Changing an antibody Fv against 3-oxoacyl-ACP synthase

Target, 3-oxoacyl-ACP synthase from the Bacillus cereus group (possibly one domain): MGINELIEEQTKIKRPILTPEEQEIIEKKIIDSYTSESEILLTYFEDGRLLTCYMTVVNMNSLKRSITCTDPYHNKIKINFKDIIHIQ

Starting antibody, numbered sequentially along each chain: VH: QVQLVESGGGVVQPGRSLRLSCAASGFSSNYLHMHWVRQAPGKGLEWVAVIKLLSGTKSYIESVKGRFTISRDNSKNTLYLQMNSLRVEDTAVYYCALLGVPRKGLTPNWGQGTLVTVSS VL: DVVMTQSPLSLAVTLGQPASISCRSTQSLVDSNGDTELNWFQQRPGQSPRRLIYKASNRDSGVPDRFSGSESGTDFTLKISRVEAEDVGLYYCMQSLKTPYTFGQGTKVEIK

Modelled complex:
């Protein structure tokens, strides 16, 4: 592992832990985006970092506890529910 | 196309336990909430519990908190209601139901019900 | 808890005539999106319930258009424009905004 890779590892965070109440709020906003086909500003955890993107929820998988979103450029992104930290 | 079949009802004495099962076939991954609803003989509908399938959070009516536990086995696509410390007032037909928020083509569904009788 | 109060509790209707069932909540049922979380269910004799109306005014798939729902504040109405023999049974409103979710007492619709 090079020095640059070691520095990048030191700046990664652990996945945030949410309360059950925060998770319920997130779940409702996901359902509302899916139902109304409305865009939301979604923050999710990926590889030690938080990413924030405008997304529209286009599918939900309750068995795998994941969602599929599209960004404004119509790219499909699959996100596990546990990695969703905040929805504005 | 989703079919719900409840089982596990029966006659038990107060203080005993029962476990209700709800087998789902044709389940759509877009159904996000699973419910138990009960109806005492000759009485109205009473909501009992929900499990929210993305968050895994659970809610109950006050009269069953601490006694009933709703759960789901994803591998068997089965909803459960563990009912402990049963009381006479828990006597009812118990329905499982998918009461998800509709998008075109999604329809709520109810099982046929299973009778629980709690009597001495 | 949100209390749902139905009236009347029993209704005898002549075939082909309209029927109206009222439901009132103790608080607003409007969510953060402006949607009203009020549902109407039908339970025919000897059968499981089925939903007729969701979000106060939207009919579920396969529900005849003689059924309609409306709202005014915390007052809700289910109307059947022309009652048919198959409409006999129990009707319930239910709020789905806040747990514990709650039903009204039910209204028995009969043909006279």
């Amino acid at each position: 592992m090079g020095i640059n890779e070691l520095i990048e590892e030191q700046t990664k965070i652990k996945r945030p832990i949410l309360t059950p109440e925060e998770q319920e709020i997130i779940e409702k906003k996901i359902i509302d985006s899916y139902t109304s086909e409305s865009e939301i500003l979604l923050t999710y955890f990926e590889d030690g970092r938080l990413l924030t993107c405008y997304m529209t929820v286009v599918n939900m998988n309750s068995l795998k506890r994941s969602i599929t979103c599209t960004d404004p450029y119509h790219n499909k992104i699959k996100i596990n529910f546990k990695d969703i930290i905040h929805i504005q | 196309q989703v079919q719900l079949v409840e089982s596990g009802g029966g006659v038990v004495q107060p203080g005993r336990s029962l476990r209700l099962s709800c087998a789902a076939s044709g389940f759509s991954s877009n159904y996000l909430h699973m419910h138990w609803v009960r109806q005492a003989p000759g009485k109205g509908l009473e909501w009992v519990a929900v499990i929210k399938l993305l968050s895994g959070t659970k809610s109950y009516i006050e009269s069953v908190k601490g006694r009933f536990t709703i759960s789901r086995d994803n591998s068997k696509n089965t909803l459960y209601l563990q009912m402990n410390s049963l009381r006479v007032e828990d006597t009812a037909v118990y329905y499982c139901a998918l009461l998800g928020v509709p998008r075109k083509g999604l329809t709520p569904n109810w099982g046929q019900g299973t009778l629980v009788t709690v009597s001495s | 808890d949100v209390v749902m109060t139905q009236s009347p509790l029993s209704l005898a209707v002549t075939l082909g005539q309209p029927a109206s069932i009222s439901c009132r909540s103790t608080q607003s049922l409007v969510d953060s999106n402006g949607d009203t979380e009020l549902n109407w269910f039908q339970q025919r004799p000897g059968q499981s319930p089925r939903r007729l109306i969701y979000k106060a005014s939207n009919r579920d798939s396969g529900v005849p258009d003689r059924f309609s729902g409306s709202e005014s504040g915390t007052d809700f109405t289910l109307k059947i424009s022309r009652v048919e023999a198959e409409d006999v049974g129990l009707y319930y409103c239910m709020q789905s905004l806040k747990t514990p979710y709650t039903f009204g007492q039910g209204t028995k619709v009969e043909i006279k």

All structures and binding effects here are computed rather than measured.

1. Q: Is it true that changing light Lys55 to Glu leaves binding unaffected? A: No, predicted binding drops sharply, so the starting design stays. Lys55 only grazes target Thr35, and Glu makes no steady contact, a difference too small to explain the drop.

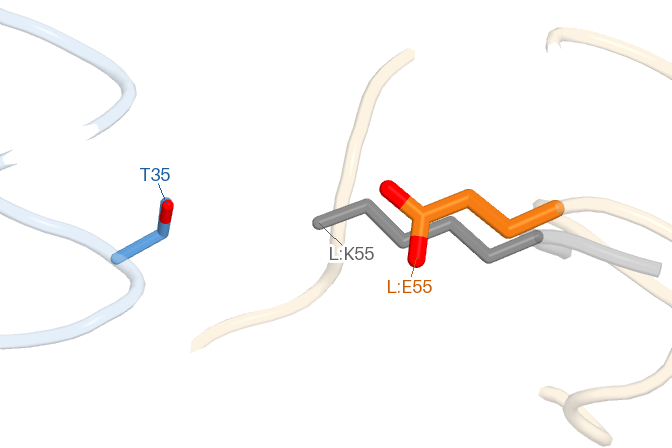
Light Lys55 to Glu near target Thr35, with the old side chain gray, the new one orange and target residues blue. These views use one predicted model apiece and draw its polar contacts as dashes; the text counts only contacts that most of the models share.

2. Q: Does changing heavy Arg103 to Lys and heavy Pro108 to Asp damage binding? A: It doesn't; modelled binding improves, and both are kept. Lys103 retains Arg's packing and backbone hydrogen bond with target Tyr34 but loses the salt bridge to target Glu37. Heavy Val101 gains packing on Tyr34, which may compensate. Position 108 has no steady contact either way.

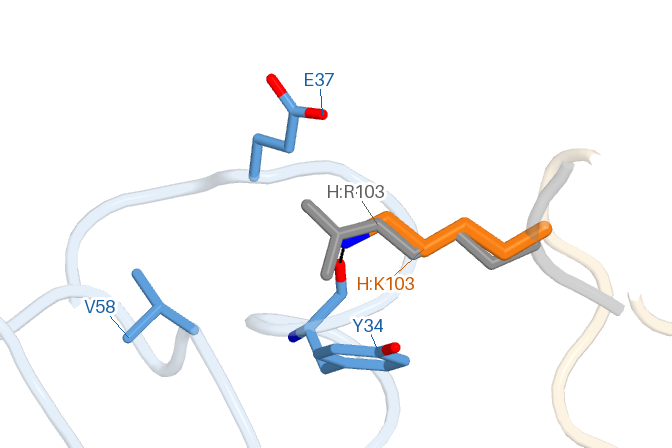
Heavy Arg103 to Lys, with target Tyr34, Glu37 and Val58.

3. Q: Could heavy Leu54 to Thr and heavy Pro102 to Tyr boost affinity? A: No, predicted binding falls steeply, with no reliable complex. Leu54 packs against target Glu27, Arg65 and Phe81, while Pro102 only brushes target Thr35. The shorter Thr may fill Leu's place poorly, though either change could be responsible.

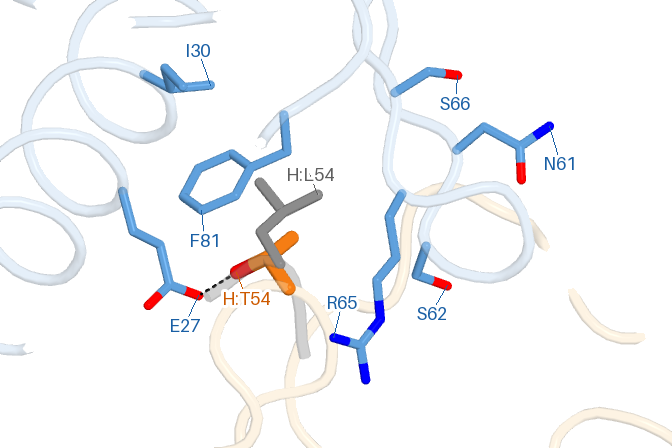
Heavy Leu54 to Thr, with target Glu27, Arg65 and Phe81.

4. Q: Do heavy Leu54 to Phe, Val101 to Thr and Lys103 to Tyr cost us anything? A: Yes, much predicted binding is lost, and the antibody's placement becomes uncertain. Besides Leu54's site, these changes may disturb Val101's packing against target Ile31, Tyr34 and Thr35, and Lys103's hold on Tyr34.

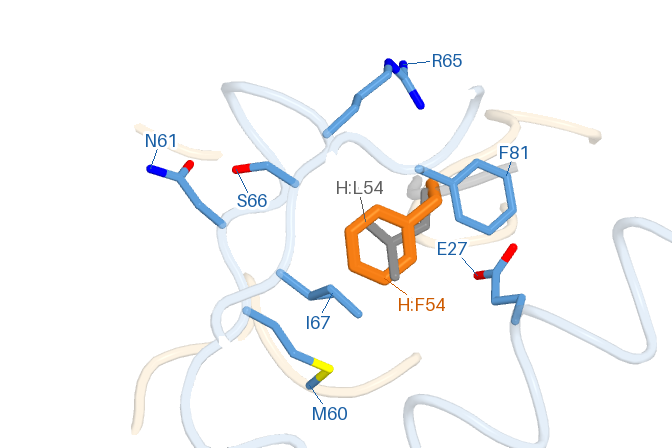
Heavy Leu54 to Phe, with target Glu27, Arg65 and Phe81.

5. Q: Is binding unaffected by heavy Phe27 to Leu and heavy Gly56 to Gln? A: No, computed binding rises, and both join the best design so far. Leu27 gives up Phe's contact with target Leu63, while Gln56 packs against target Arg65, which Gly scarcely reaches. That added side chain plausibly helps, although heavy Ser55 loses its backbone hydrogen bond to Arg65 and neither change is tested alone.

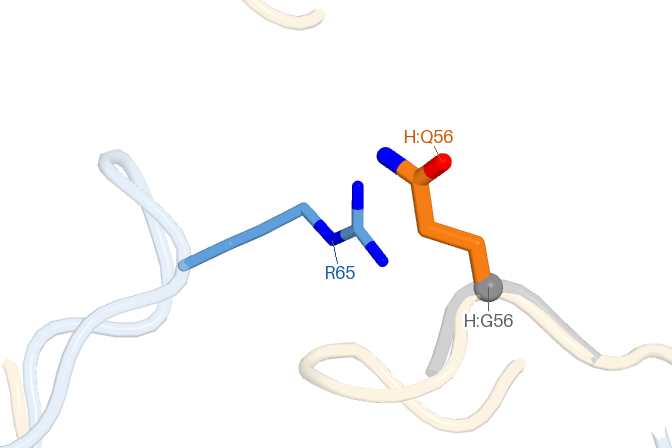
Heavy Gly56 to Gln, with target Arg65.

6. Q: Do heavy Ser55 to Arg and heavy Val101 to Gln damage binding? A: They do; predicted binding suffers. Arg55 loses Ser's hydrogen bonds to target Glu27, and neighbouring heavy Leu54 also lets go of Glu27. Gln101 keeps target Ile31 but loses Thr35. Arg may be too bulky here, despite its complementary charge.

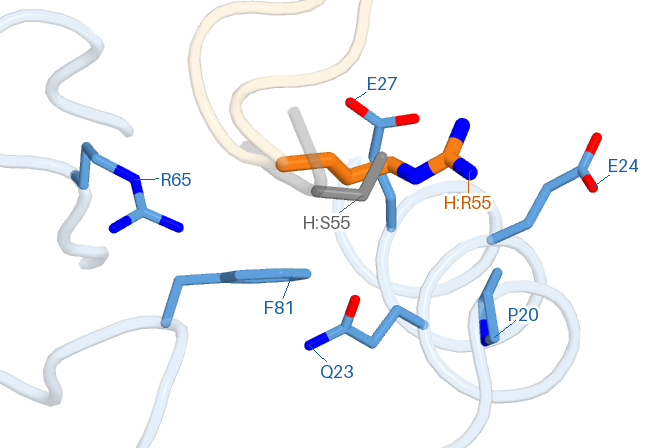
Heavy Ser55 to Arg, with target Gln23, Glu24, Glu27 and Phe81.

7. Q: Could light Asp31 to Tyr strengthen binding? A: No, predicted binding stays about level, and Asp remains. Tyr still packs against target Lys28, but both the salt bridge to Lys28 and the repulsion from target Asp32 disappear, perhaps cancelling out.

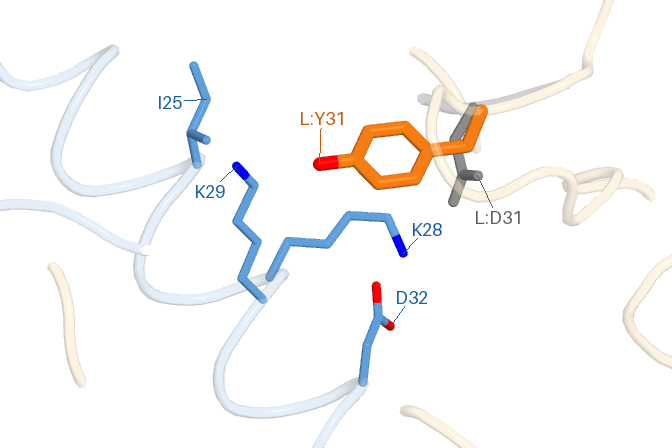
Light Asp31 to Tyr, with target Lys28 and Asp32.

8. Q: Is there a cost to heavy Asn30 to Tyr, Ser55 to Arg and Lys103 to Asn? A: Yes, a large predicted loss, with no dependable binding position. Asn30 hydrogen-bonds to target Tyr34 and Met60, Ser55 to target Glu27, and Lys103 to Tyr34. Replacing them together probably removes too much polar anchoring.

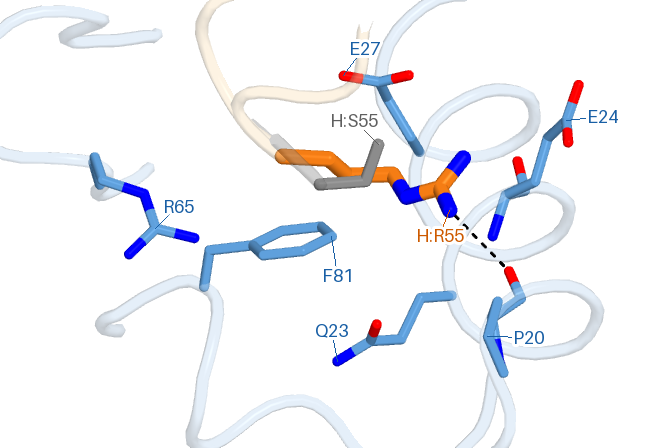
Heavy Ser55 to Arg, with target Gln23, Glu27 and Phe81.

9. Q: Would heavy Tyr31 to Arg, heavy Ser55 to Asp and light Asn33 to Tyr leave binding unaffected? A: No, modelled binding drops sharply, and no clear complex emerges. The original residues hydrogen-bond to target Ser62, Glu27 and Asp32, respectively. Repulsion between Asp55 and Glu27 is one possible cause.

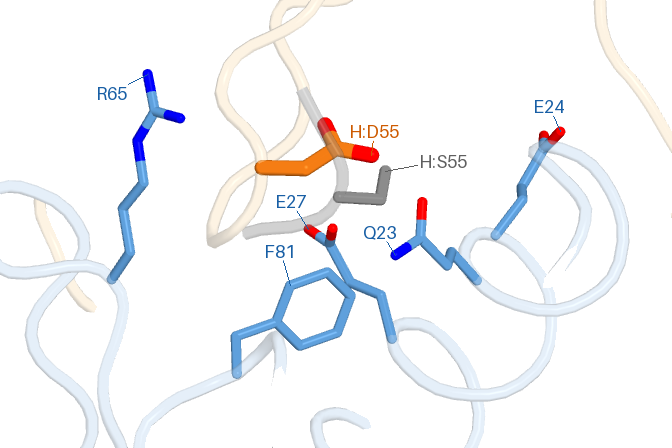
Heavy Ser55 to Asp, with target Glu24 and Glu27.

10. Q: Do heavy Leu32 to Ile, heavy His33 to Gln and light Asp35 to Asn harm binding? A: They don't; predicted binding improves, and all carry forward. Ile32 keeps target Ile31 and Met60 and adds Ser62, while Gln33 gives up His's packing on target Glu27. Asn35 removes a negative charge near target Asp32. Better fit and less repulsion may both contribute.

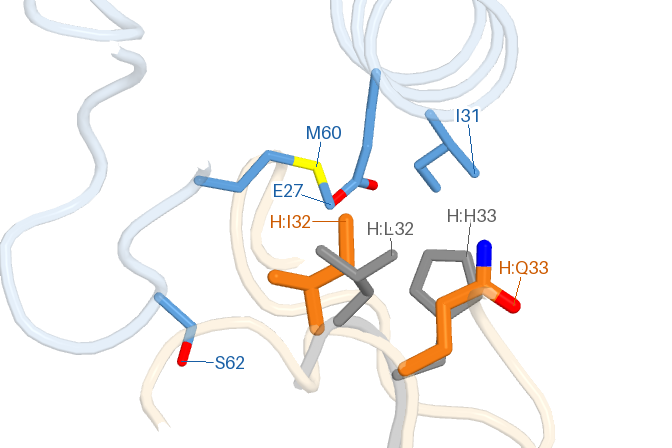
Heavy Leu32 to Ile and His33 to Gln, with target Glu27, Ile31, Met60 and Ser62.

11. Q: Could heavy Leu54 to Gly, light Tyr54 to Ile and light Lys55 to Arg boost affinity? A: No, expected binding is far weaker, and the placement is unreliable. Light Tyr54 has no steady contact, while Lys55 by now forms a salt bridge with target Asp32. Arg keeps that charge, so losing Leu's packing seems the likelier cause.

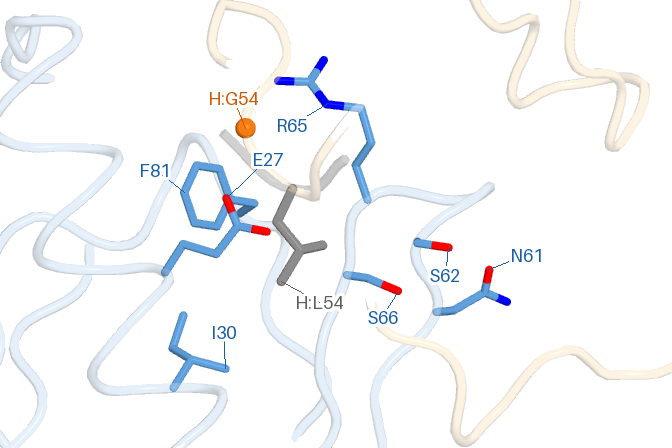
Heavy Leu54 to Gly, with target Glu27, Arg65 and Phe81.

12. Q: Does light Lys55 to Glu cost us anything in the best design so far? A: No, it gains predicted binding and is kept. The salt bridge to target Asp32 goes, and Glu makes no steady contact. Elsewhere, heavy Lys104 gains a salt bridge to target Glu37, and heavy Ile32 reaches target Glu27. The reversal from trial 1 suggests that context matters: with light Asp35 gone, another acid may be easier to accommodate.

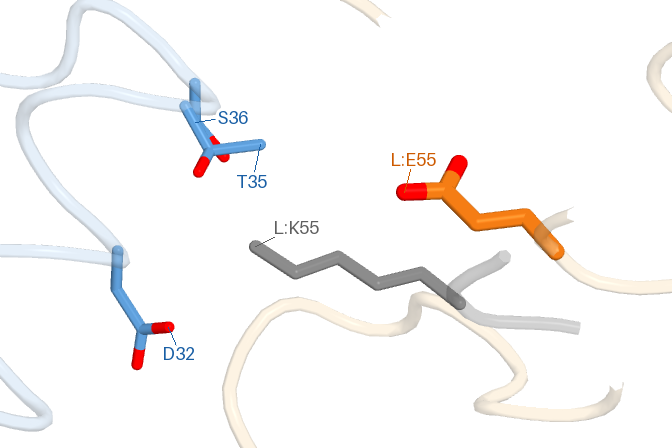
Light Lys55 to Glu, with target Asp32, Thr35 and Ser36.

13. Q: Is it true that heavy Leu54 to Phe, heavy Lys103 to Tyr and light Asn33 to Ile make no difference? A: No, computed binding drops. Phe54 extends its packing to target residues including Ile30, Met60 and Ile67, Tyr103 adds target Glu37, and Ile33 rests against target Asp32. However, heavy Asn30 loses hydrogen bonds to target Asn59 and Met60, which may outweigh the extra packing.

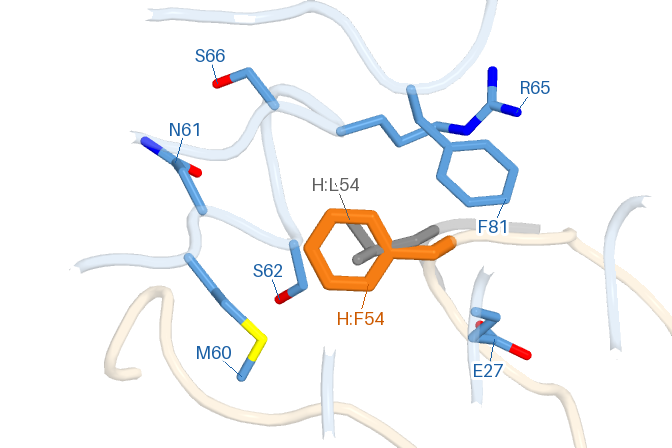
Heavy Leu54 to Phe, with target Glu27, Met60, Arg65 and Phe81.

14. Q: Do heavy Ser55 to Thr and heavy Lys104 to Gly damage binding? A: They do; predicted binding suffers badly. Thr55 keeps the backbone hydrogen bond to target Glu27 but loses the side-chain one. Gly104 forfeits packing on target Tyr34 and Thr35 and the salt bridge to Glu37. Either loss could matter.

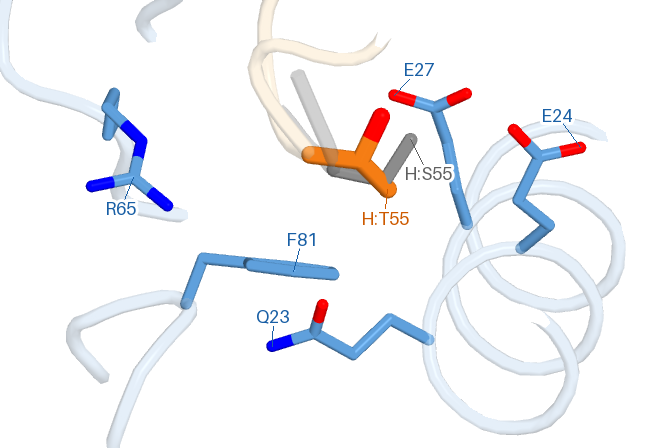
Heavy Ser55 to Thr, with target Gln23, Glu24, Glu27 and Phe81.

15. Q: Could heavy Asn30 to Gly, Ile32 to Leu and Gln56 to Gly strengthen binding? A: No, modelled binding is much weaker. Gly30 loses hydrogen bonds to target Asn59 and Met60, Leu32 loses target Glu27, and Gly56 hardly reaches target Arg65. Heavy Ser29 also loses its bonds to target Ser62, suggesting that the loop shifts.

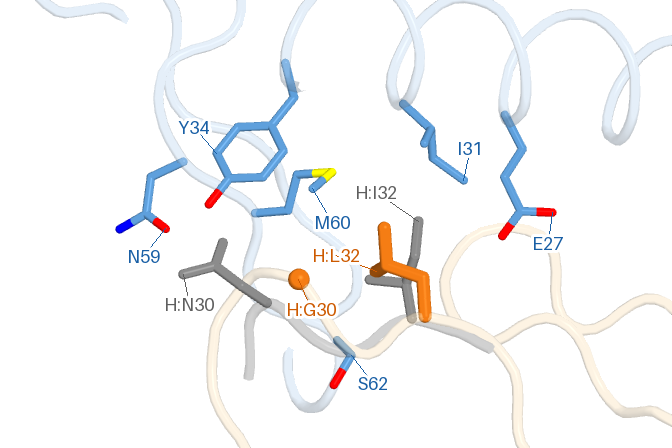
Heavy Ile32 to Leu and Asn30 to Gly, with target Glu27, Tyr34, Asn59 and Met60.

The best design overall comes from trial 12 and is predicted to bind far better than the start. It carries heavy Leu27, Ile32, Gln33, Gln56, Lys103 and Asp108, with light Asn35 and Glu55.

Final sequence: VH: QVQLVESGGGVVQPGRSLRLSCAASGLSSNYIQMHWVRQAPGKGLEWVAVIKLLSQTKSYIESVKGRFTISRDNSKNTLYLQMNSLRVEDTAVYYCALLGVPKKGLTDNWGQGTLVTVSS VL: DVVMTQSPLSLAVTLGQPASISCRSTQSLVDSNGNTELNWFQQRPGQSPRRLIYEASNRDSGVPDRFSGSESGTDFTLKISRVEAEDVGLYYCMQSLKTPYTFGQGTKVEIK

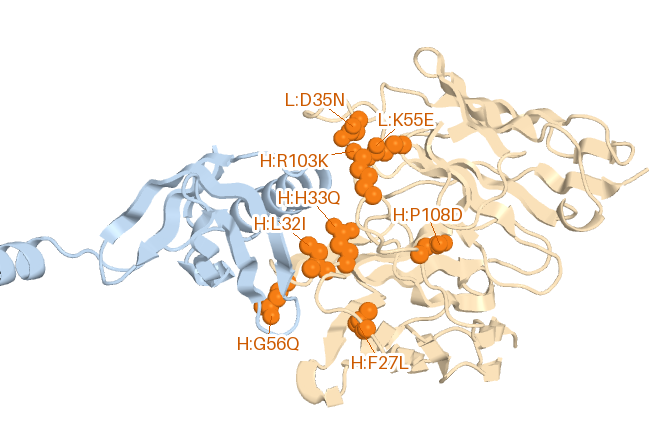
The final complex, with the target pale blue, the antibody pale orange and changed side chains as orange spheres.

The predictions favor an interface carried by the heavy chain. Around target Glu27, Arg65 and Phe81, they favor a medium aliphatic side chain at heavy 54, Ser's small hydroxyl at 55 and Gln's reach at 56. Heavy Ser29, Asn30 and Tyr31 supply hydrogen bonds to target Asn59, Met60 and Ser62, while hydrophobic heavy Ile32 covers target Ile31 and Met60. Heavy Val101, Lys103 and Lys104 meet the patch at target Tyr34 and Thr35, with a positive charge at 104 facing target Glu37.

The predictions lean against shrinking or enlarging heavy Leu54, replacing heavy Ser55, or putting Gly at heavy 30 or 104, though this evidence comes from combined changes. On the light chain, they favor Glu55 only in the later design that includes neutral Asn35, which suggests avoiding a crowd of acids near target Asp32.